The target is a conjugal transfer protein from Streptococcus.

Target sequence: MKLIDDTETESEEKEDLDSFLNLFFTNYTTNQENLDLLAKDISALENTTYKSLDYSYYKSDGKKVMAFAQVTFEIAGNTHSENFTLSLQPKDESYFVQSLKHTIPKNYTKTNTTKGDTK

Starting minibinder sequence: SFKKLAKKAAFLIYRLFAILGLEPKNPNYNYEDEDNEEFKDNFRFSEENGKSYIILKGDKGSKKVSFEELEKYLGSKEIDILKEFERIVRSQ

The predicted pose of the binder on its target:
């Protein structure tokens, strides 16, 4: 009997993933040494305080998880939001950040349809 | 390598758009696309009286930020990345 390895994310897994993102963003703004245990080649932010995870969305293919996150940061007493796309690898009953992007991948944007109309 | 530096600089430039509440003029900007000439459409560097500036090209107009003003938003390591990126871009 084979186990199904590509189960879609459920509410329980979302809670675990949200908990991991909170851990990641906390260390992303406070502790490079801890961040290095959670992520590949990501530099901690300077002068920035992590406030909250405002929105999260996950897509899993059973091998990795793509996360889209909106977070609130504070700099010099002022808050603002930043959006991230993260690639997460399951590791040791938790996760490891393989990549962090500050932009949405081109194939998810709705603001411009590229025309391939060159002769 | 310059490619690695450019990716770090692009990340910080996107961050500045978000911090300043500014939308890029070209919203399909994607610094992960290595052939994407559109990366250059959203900003430029300038120099006036020995002072460096970044000009962020937003959808509702450009915003000129001195490297001194960047200290309000970014740390010294992050600013050093942008200074090194500017230096290399201007030397080419």
């Amino acid at each position: 009997m084979k186990l199904i390895d590509d189960t879609e994310t459920e509410s329980e897994e979302k809670e675990d993933l949200d908990s991991f993102l909170n851990l990641f963003f906390t260390n992303y703004t406070t502790n490079q040494e801890n961040l290095d245990l959670l992520a590949k080649d990501i530099s901690a932010l300077e002068n920035t305080t992590y406030k909250s995870l405002d929105y999260s969305y996950y897509k899993s293919d059973g091998k990795k998880v793509m996360a889209f996150a909106q977070v609130t940061f504070e700099i010099a007493g002022n808050t603002h939001s930043e959006n991230f796309t993260l690639s997460l690898q399951p590791k040791d009953e938790s996760y490891f950040v393989q990549s962090l992007k500050h932009t949405i991948p081109k194939n998810y944007t709705k603001t411009n349809t590229t025309k391939g109309d060159t002769k | 390598s310059f490619k690695k530096l450019a990716k770090k600089a692009a990340f910080l430039i996107y961050r500045l758009f978000a911090i300043l509440g500014l939308e890029p003029k070209n919203p399909n900007y994607n610094y992960e696309d290595e052939d994407n000439e559109e990366f250059k459409d959203n900003f430029r560097f300038s120099e006036e009286n020995g002072k460096s500036y970044i000009i962020l090209k937003g959808d509702k107009g450009s915003k000129k930020v001195s490297f001194e003003e960047l200290e309000k938003y970014l740390g010294s390591k992050e600013i050093d990345i942008l200074k090194e990126f500017e230096r290399i871009v201007r030397s080419q």

All structures and outcomes described here are computed predictions that have not been verified by measurement.

## Mutant 1: K4E/L74A

In the starting binder, the first baseline, K4 grazes target D41 and L74 makes a backbone hydrogen bond to target N47. Given K4E/L74A, the model expects diminished binding, and neither swap is kept. E4 has no stable partner, A74 retains the backbone bond, and the binder shifts on the target. Either swap could be responsible.

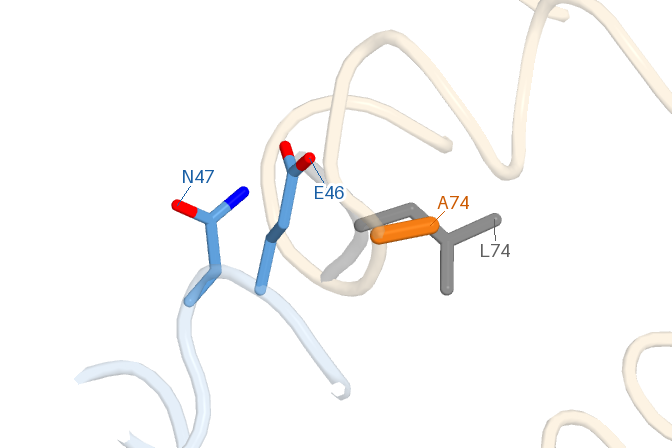
L74A beside target E46 and N47, with the old side chain gray, the new one orange and target residues blue. Here and below, any dashes link polar atoms that lie close in one sampled model; a bond that most other predictions lack is treated as absent in the text.

## Mutant 2: K77E/E78S

Binder K77 and E78, in helix 4, both rest against and hydrogen-bond to target loop residue E46, with E78 bringing a like charge close. K77E/E78S leaves the predicted hold tighter and becomes the baseline. Both new residues make backbone bonds to E46. Binder Y31 meets target H102, and binder E71 and K72 replace L74 in bonding to target N47. Serine may relieve repulsion, although E77 now places its own negative charge near E46.

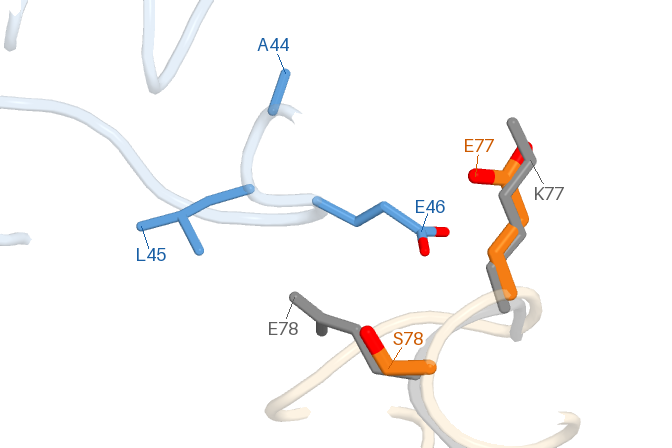
K77E/E78S with target A44, L45 and E46.

## Mutant 3: Y73W/E77Q

Binder Y73, in helix 3, skims target E46, N47, T48 and I75, while binder E77 lies against E46. Relative to the baseline, Y73W/E77Q makes a roughly equivalent predicted binder and is not kept. W73 settles against target I75, and Q77 preserves the E46 contacts without the like charge. These apparently favorable changes bring no net gain.

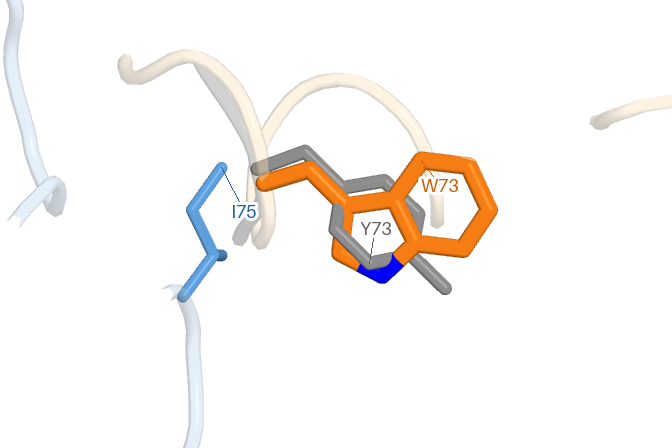
Y73W beside target I75.

## Mutant 4: N30I

Binder loop residue N30 has only marginal contact with target K101. With N30I, binding is expected to be greatly diminished, and the baseline stands. I30 leans on target T103, but neighboring binder Y31 loses its packing against target H102 and its hydrogen bond to that residue's backbone. The branched isoleucine may distort the loop that positions Y31.

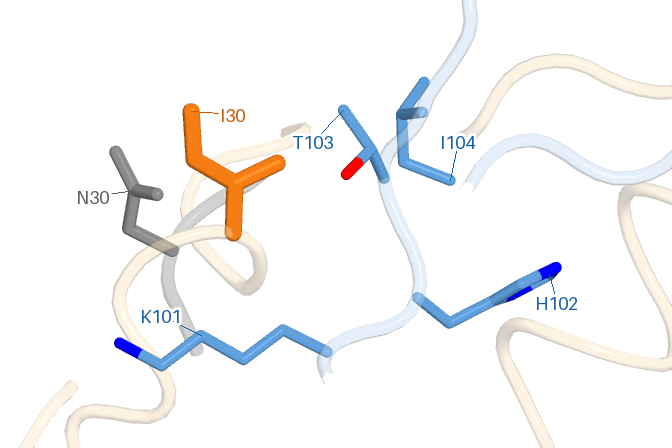
N30I with target K101, H102, T103 and I104.

## Mutant 5: R15S/N30Q

Binder R15, in helix 1, lies against target L45, E82 and H102, hydrogen-bonds to target T48 and forms a salt bridge with E82. Binder N30 grazes target K101. R15S/N30Q leaves the modelled hold far looser and is discarded.

S15 touches target H80 and hydrogen-bonds to E82, while Q30 rests on K101. The binder shifts, giving its F11 more contact but separating its I19 from target I75 and breaking hydrogen bonds from its Y31 and E71. Losing arginine's reach and charge is a likely cause, though not one isolated here.

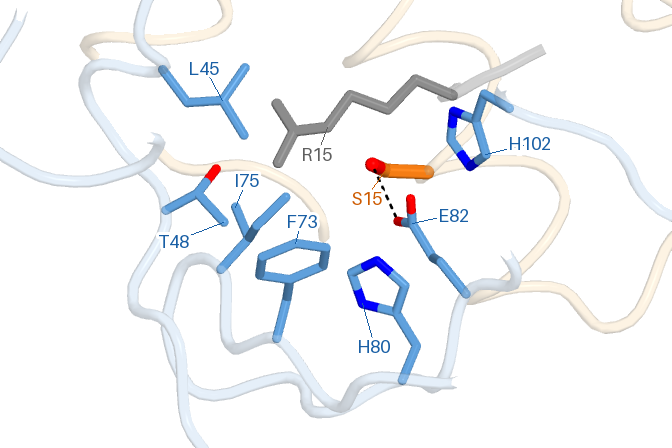
R15S among target residues including L45, T48, H80 and E82.

## Mutant 6: A18E/S78H

Binder A18, in helix 1, lightly contacts target H80, S81, E82 and H102, and binder S78 makes a backbone bond to target E46. Against the baseline, A18E/S78H gives a far poorer predicted binder and is dropped. The model cannot place it reliably, so its contacts are unknown. Repulsion between E18 and target E82 is plausible, but H78 may also contribute.

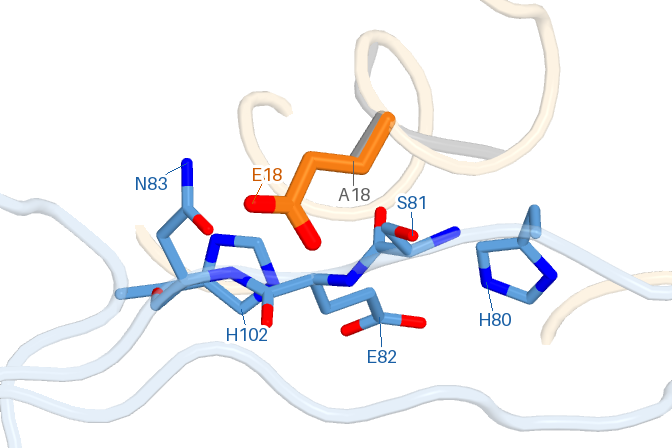
A18E laid onto the baseline pose, near target H80, S81, E82 and H102.

## Mutant 7: A18L

The methyl group of binder A18 only just reaches the target strand at H80 to E82. Given A18L, the model expects improved binding, and the swap joins the baseline. L18 lies against target E82, and binder Y14 gains contact with target H102. Leucine probably fills space along the nonpolar stem of the glutamate without adding charge.

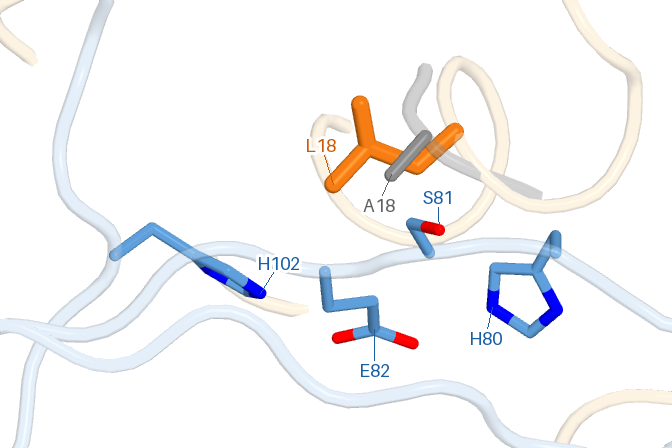
A18L with target H80, S81, E82 and H102.

## Mutant 8: F11Y

Binder F11, in helix 1, nestles against target F84 and H102. F11Y leaves the predicted hold much looser, so phenylalanine stays. Y11 keeps H102 but trades F84 for target L45, and binder S78 loses its backbone bond to target E46. The added hydroxyl may be too polar or too bulky for this largely hydrophobic site.

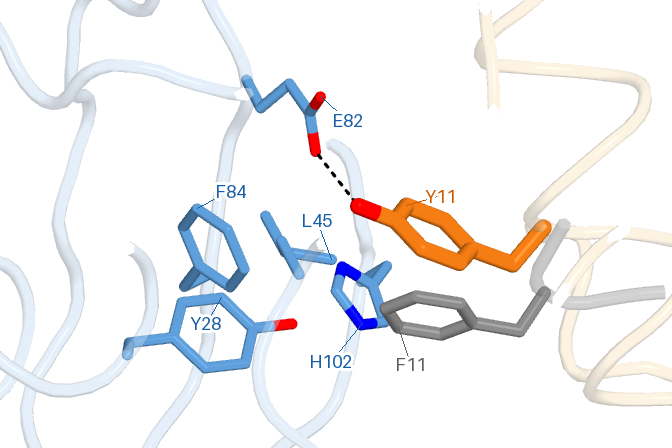
F11Y among target Y28, L45, E82, F84 and H102.

## Mutant 9: L18S

Binder L18 rests on target E82. Relative to the baseline, L18S makes a poorer predicted binder and is not kept. S18 merely brushes target H80, S81 and E82, much as alanine did, which suggests that the position benefits from a larger nonpolar side chain.

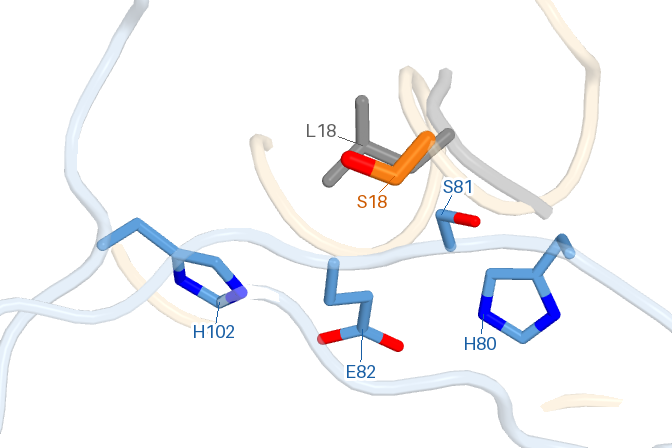
L18S with target H80, S81, E82 and H102.

## Mutant 10: I19T/E32T

Binder I19, in helix 1, contacts target I75 and H80, and binder loop residue E32 lies along target K101. With I19T/E32T, the model expects sharply diminished binding, and the baseline is unchanged. T19 retains I75 but loses H80, and T32 has no lasting contact. Both side chains may be too small to reach their former partners, and their effects cannot be separated.

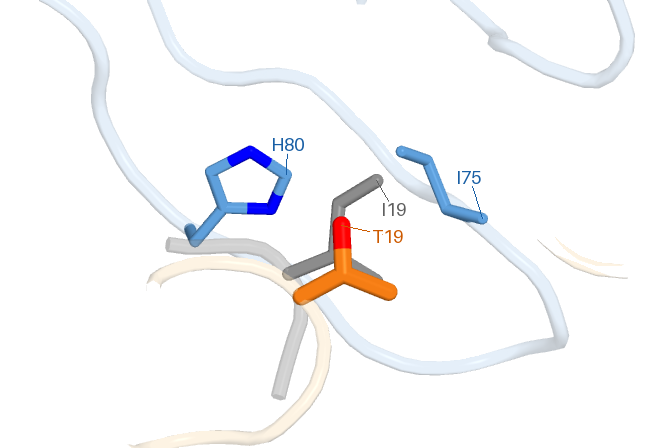
I19T beside target I75 and H80.

## Mutant 11: F11H/S76Q

Binder F11 sits against target F84 and H102, while binder S76, in helix 4, makes a backbone bond to target E46. F11H/S76Q leaves the computed hold far looser and is rejected. No dependable arrangement of the complex emerges. Histidine, like tyrosine, may be too polar for position 11, although Q76 could also disturb the binder near E46.

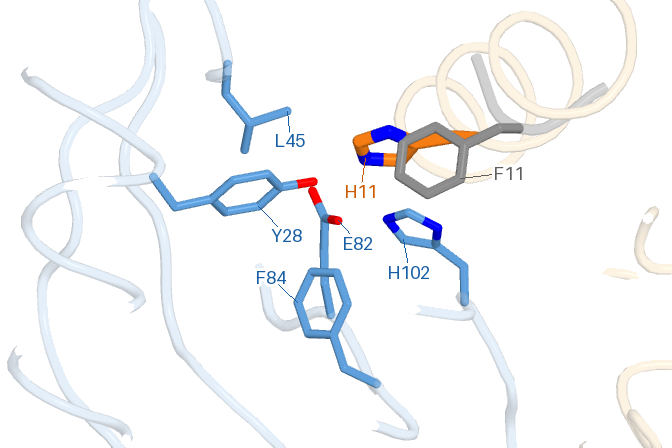
F11H among target Y28, L45, E82, F84 and H102.

## Mutant 12: R15S/E77L

Binder R15 engages target L45, T48 and E82, and binder E77 adjoins target E46. Compared with the baseline, R15S/E77L makes a much poorer predicted binder and is set aside. Its position on the target is uncertain. R15S is shared with mutant 5, which points to the missing arginine without excluding an effect of L77.

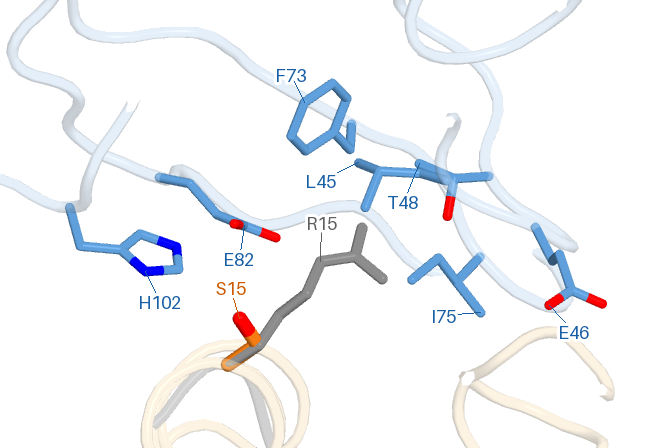
R15S laid onto the baseline pose, near target L45, T48 and E82.

## Mutant 13: R15K/L74M

Binder R15 bridges target T48 and E82, whereas binder L74, in helix 3, now only skims target E46 and N47. Given R15K/L74M, the model expects greatly diminished binding, and neither swap is kept. The binder cannot be placed with confidence. A positive charge at position 15 may not suffice, but the methionine confounds that reading.

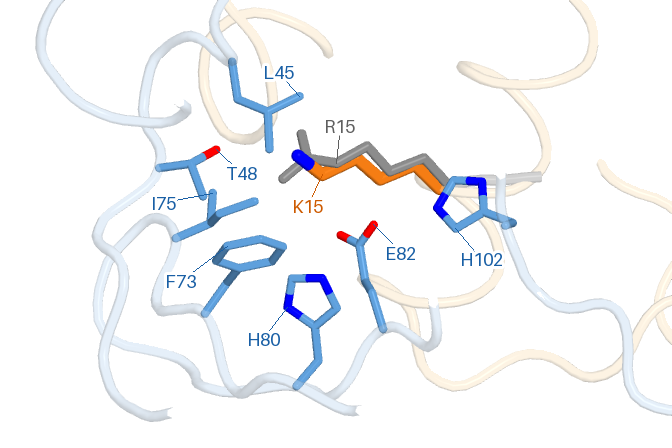
R15K from R15K/L74M, laid onto the baseline pose near target T48, H80 and E82.

## Mutant 14: R15K

Here the only residue changed is binder R15, the partner of target L45, T48 and E82. R15K leaves the predicted hold far looser, so arginine stays. Again there is no reliable bound structure, and this swap alone could account for mutant 13. Lysine keeps the charge but lacks the longer reach and flat guanidinium group that probably let arginine bond to T48 and E82 at once.

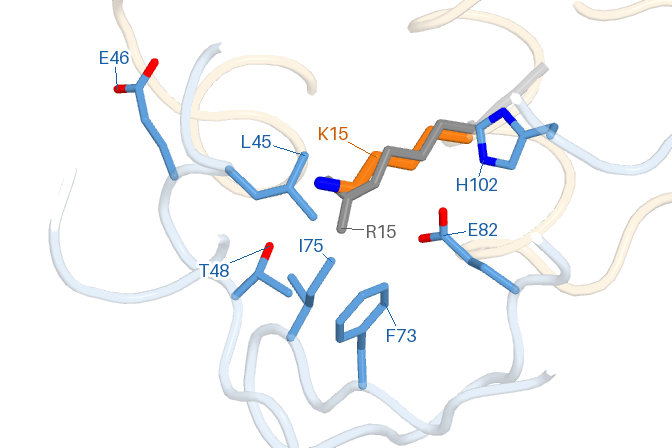
R15K alone, laid onto the baseline pose near target L45, T48 and E82.

## Mutant 15: Y14W/R15D

Binder Y14 leans on target H102, next to the salt bridge from binder R15 to target E82. Relative to the baseline, Y14W/R15D makes a far poorer predicted binder and is discarded. The new contacts cannot be assigned. Aspartate probably replaces attraction to E82 with repulsion, so little can be concluded about the tryptophan.

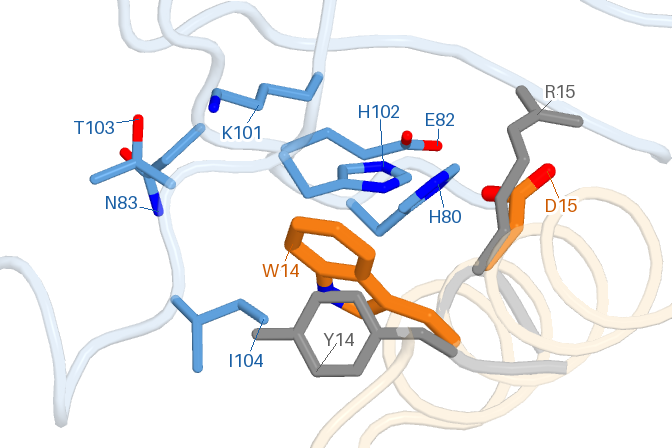
Y14W/R15D laid onto the baseline pose, near target E82, H102 and I104.

## Mutant 16: L74N

Binder L74 makes only glancing contact with target E46 and N47. With L74N, expected binding is greatly diminished, and leucine is retained. N74 gains a backbone bond to N47, but binder K72 and S76 lose theirs to N47 and E46, respectively. Leucine may support the binder's own fold, aligning the junction of helices 3 and 4 with this target loop.

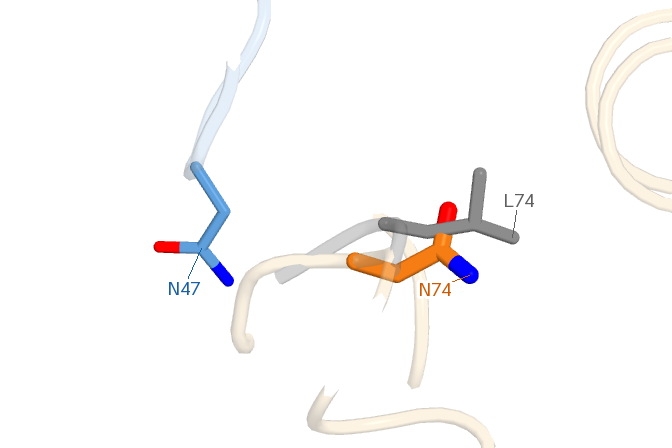
L74N beside target N47.

## Mutant 17: E32D/L74V

Binder E32 lies along target K101, and binder L74 grazes target E46 and N47. E32D/L74V leaves the modelled hold much looser and is not kept. D32 forms a salt bridge with K101 and binder Y73 meets target I75, yet binder S78 loses its backbone bond to E46. V74 remains peripheral. The contacts do not readily explain so large a loss, though weaker internal support from valine would fit the other swaps at position 74.

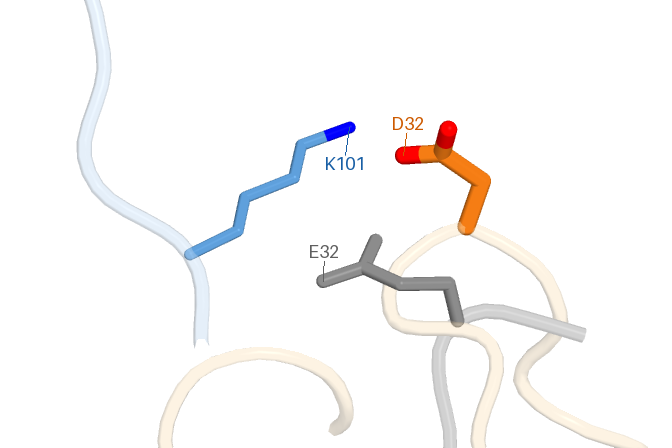
E32D beside target K101.

## Mutant 18: P27E/I79L

Binder loop residue P27 brushes target K106, and binder I79, in helix 4, has no persistent target contact. Against the baseline, P27E/I79L makes a better predicted binder, and both swaps are kept. E27 only skims target K106, N107 and T109, and L79 still has no stable partner.

Elsewhere, binder F11 gains contact with target L45 and binder S78 gains a hydrogen bond to target E46, while binder Y29 leaves target I104. Attraction to K106 or subtle repacking may help, but the contacts single out neither swap.

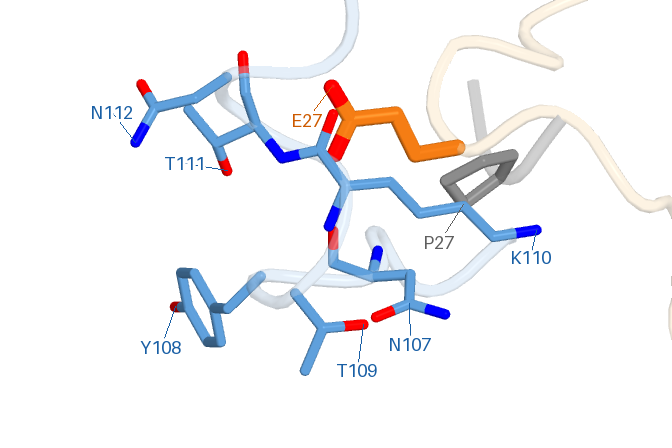
P27E with the old binder laid onto the new pose, near target N107, Y108 and T109.

## The resulting design and the target's preferences

Mutant 18 is the best design overall. It carries A18L/P27E/K77E/E78S/I79L and is predicted to bind far better than the starting binder, with a confidently modelled interface.

Final sequence: SFKKLAKKAAFLIYRLFLILGLEPKNENYNYEDEDNEEFKDNFRFSEENGKSYIILKGDKGSKKVSFEELEKYLGSESLDILKEFERIVRSQ

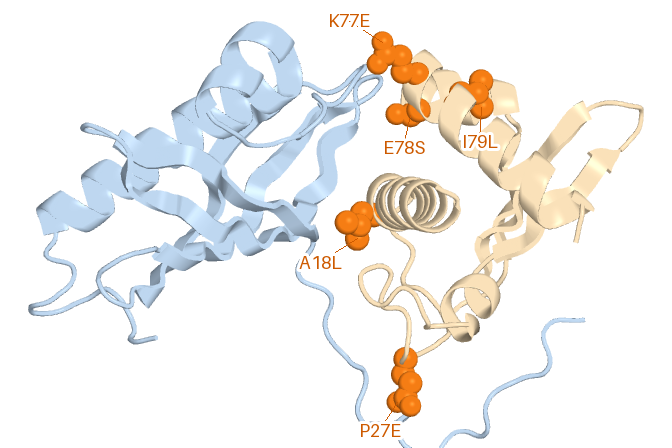
The whole final complex, with the target pale blue, the binder pale orange and side chains that differ from the start as orange spheres.

The predictions favor a binder whose first helix surrounds an arginine with largely nonpolar side chains. Binder R15 links target T48 and E82, and even lysine is no substitute. Around it, the favored set is phenylalanine at 11 against target L45 and H102, tyrosine at 14 against target H102 and I104, leucine at 18 over target E82, and isoleucine at 19 against target I75 and H80. Support is less direct at 14 and 19, which change only in paired swaps.

In the binder loop, the predictions favor keeping the aromatic Y31 hydrogen-bonded to target H102, with E32 alongside target K101. Binder E71, K72 and S76 to S78 hold target N47 and E46 mainly through backbone hydrogen bonds, so local shape probably matters most there, supported by leucine at 74. Serine at 78 adds a further hydrogen bond to E46.

The predictions disfavor replacing binder R15, or introducing a polar ring at 11, a small side chain at 18, isoleucine at 30 or asparagine at 74. They also caution against judging a swap by the contact it adds, since a local gain can come with the loss of hydrogen bonds elsewhere in the interface.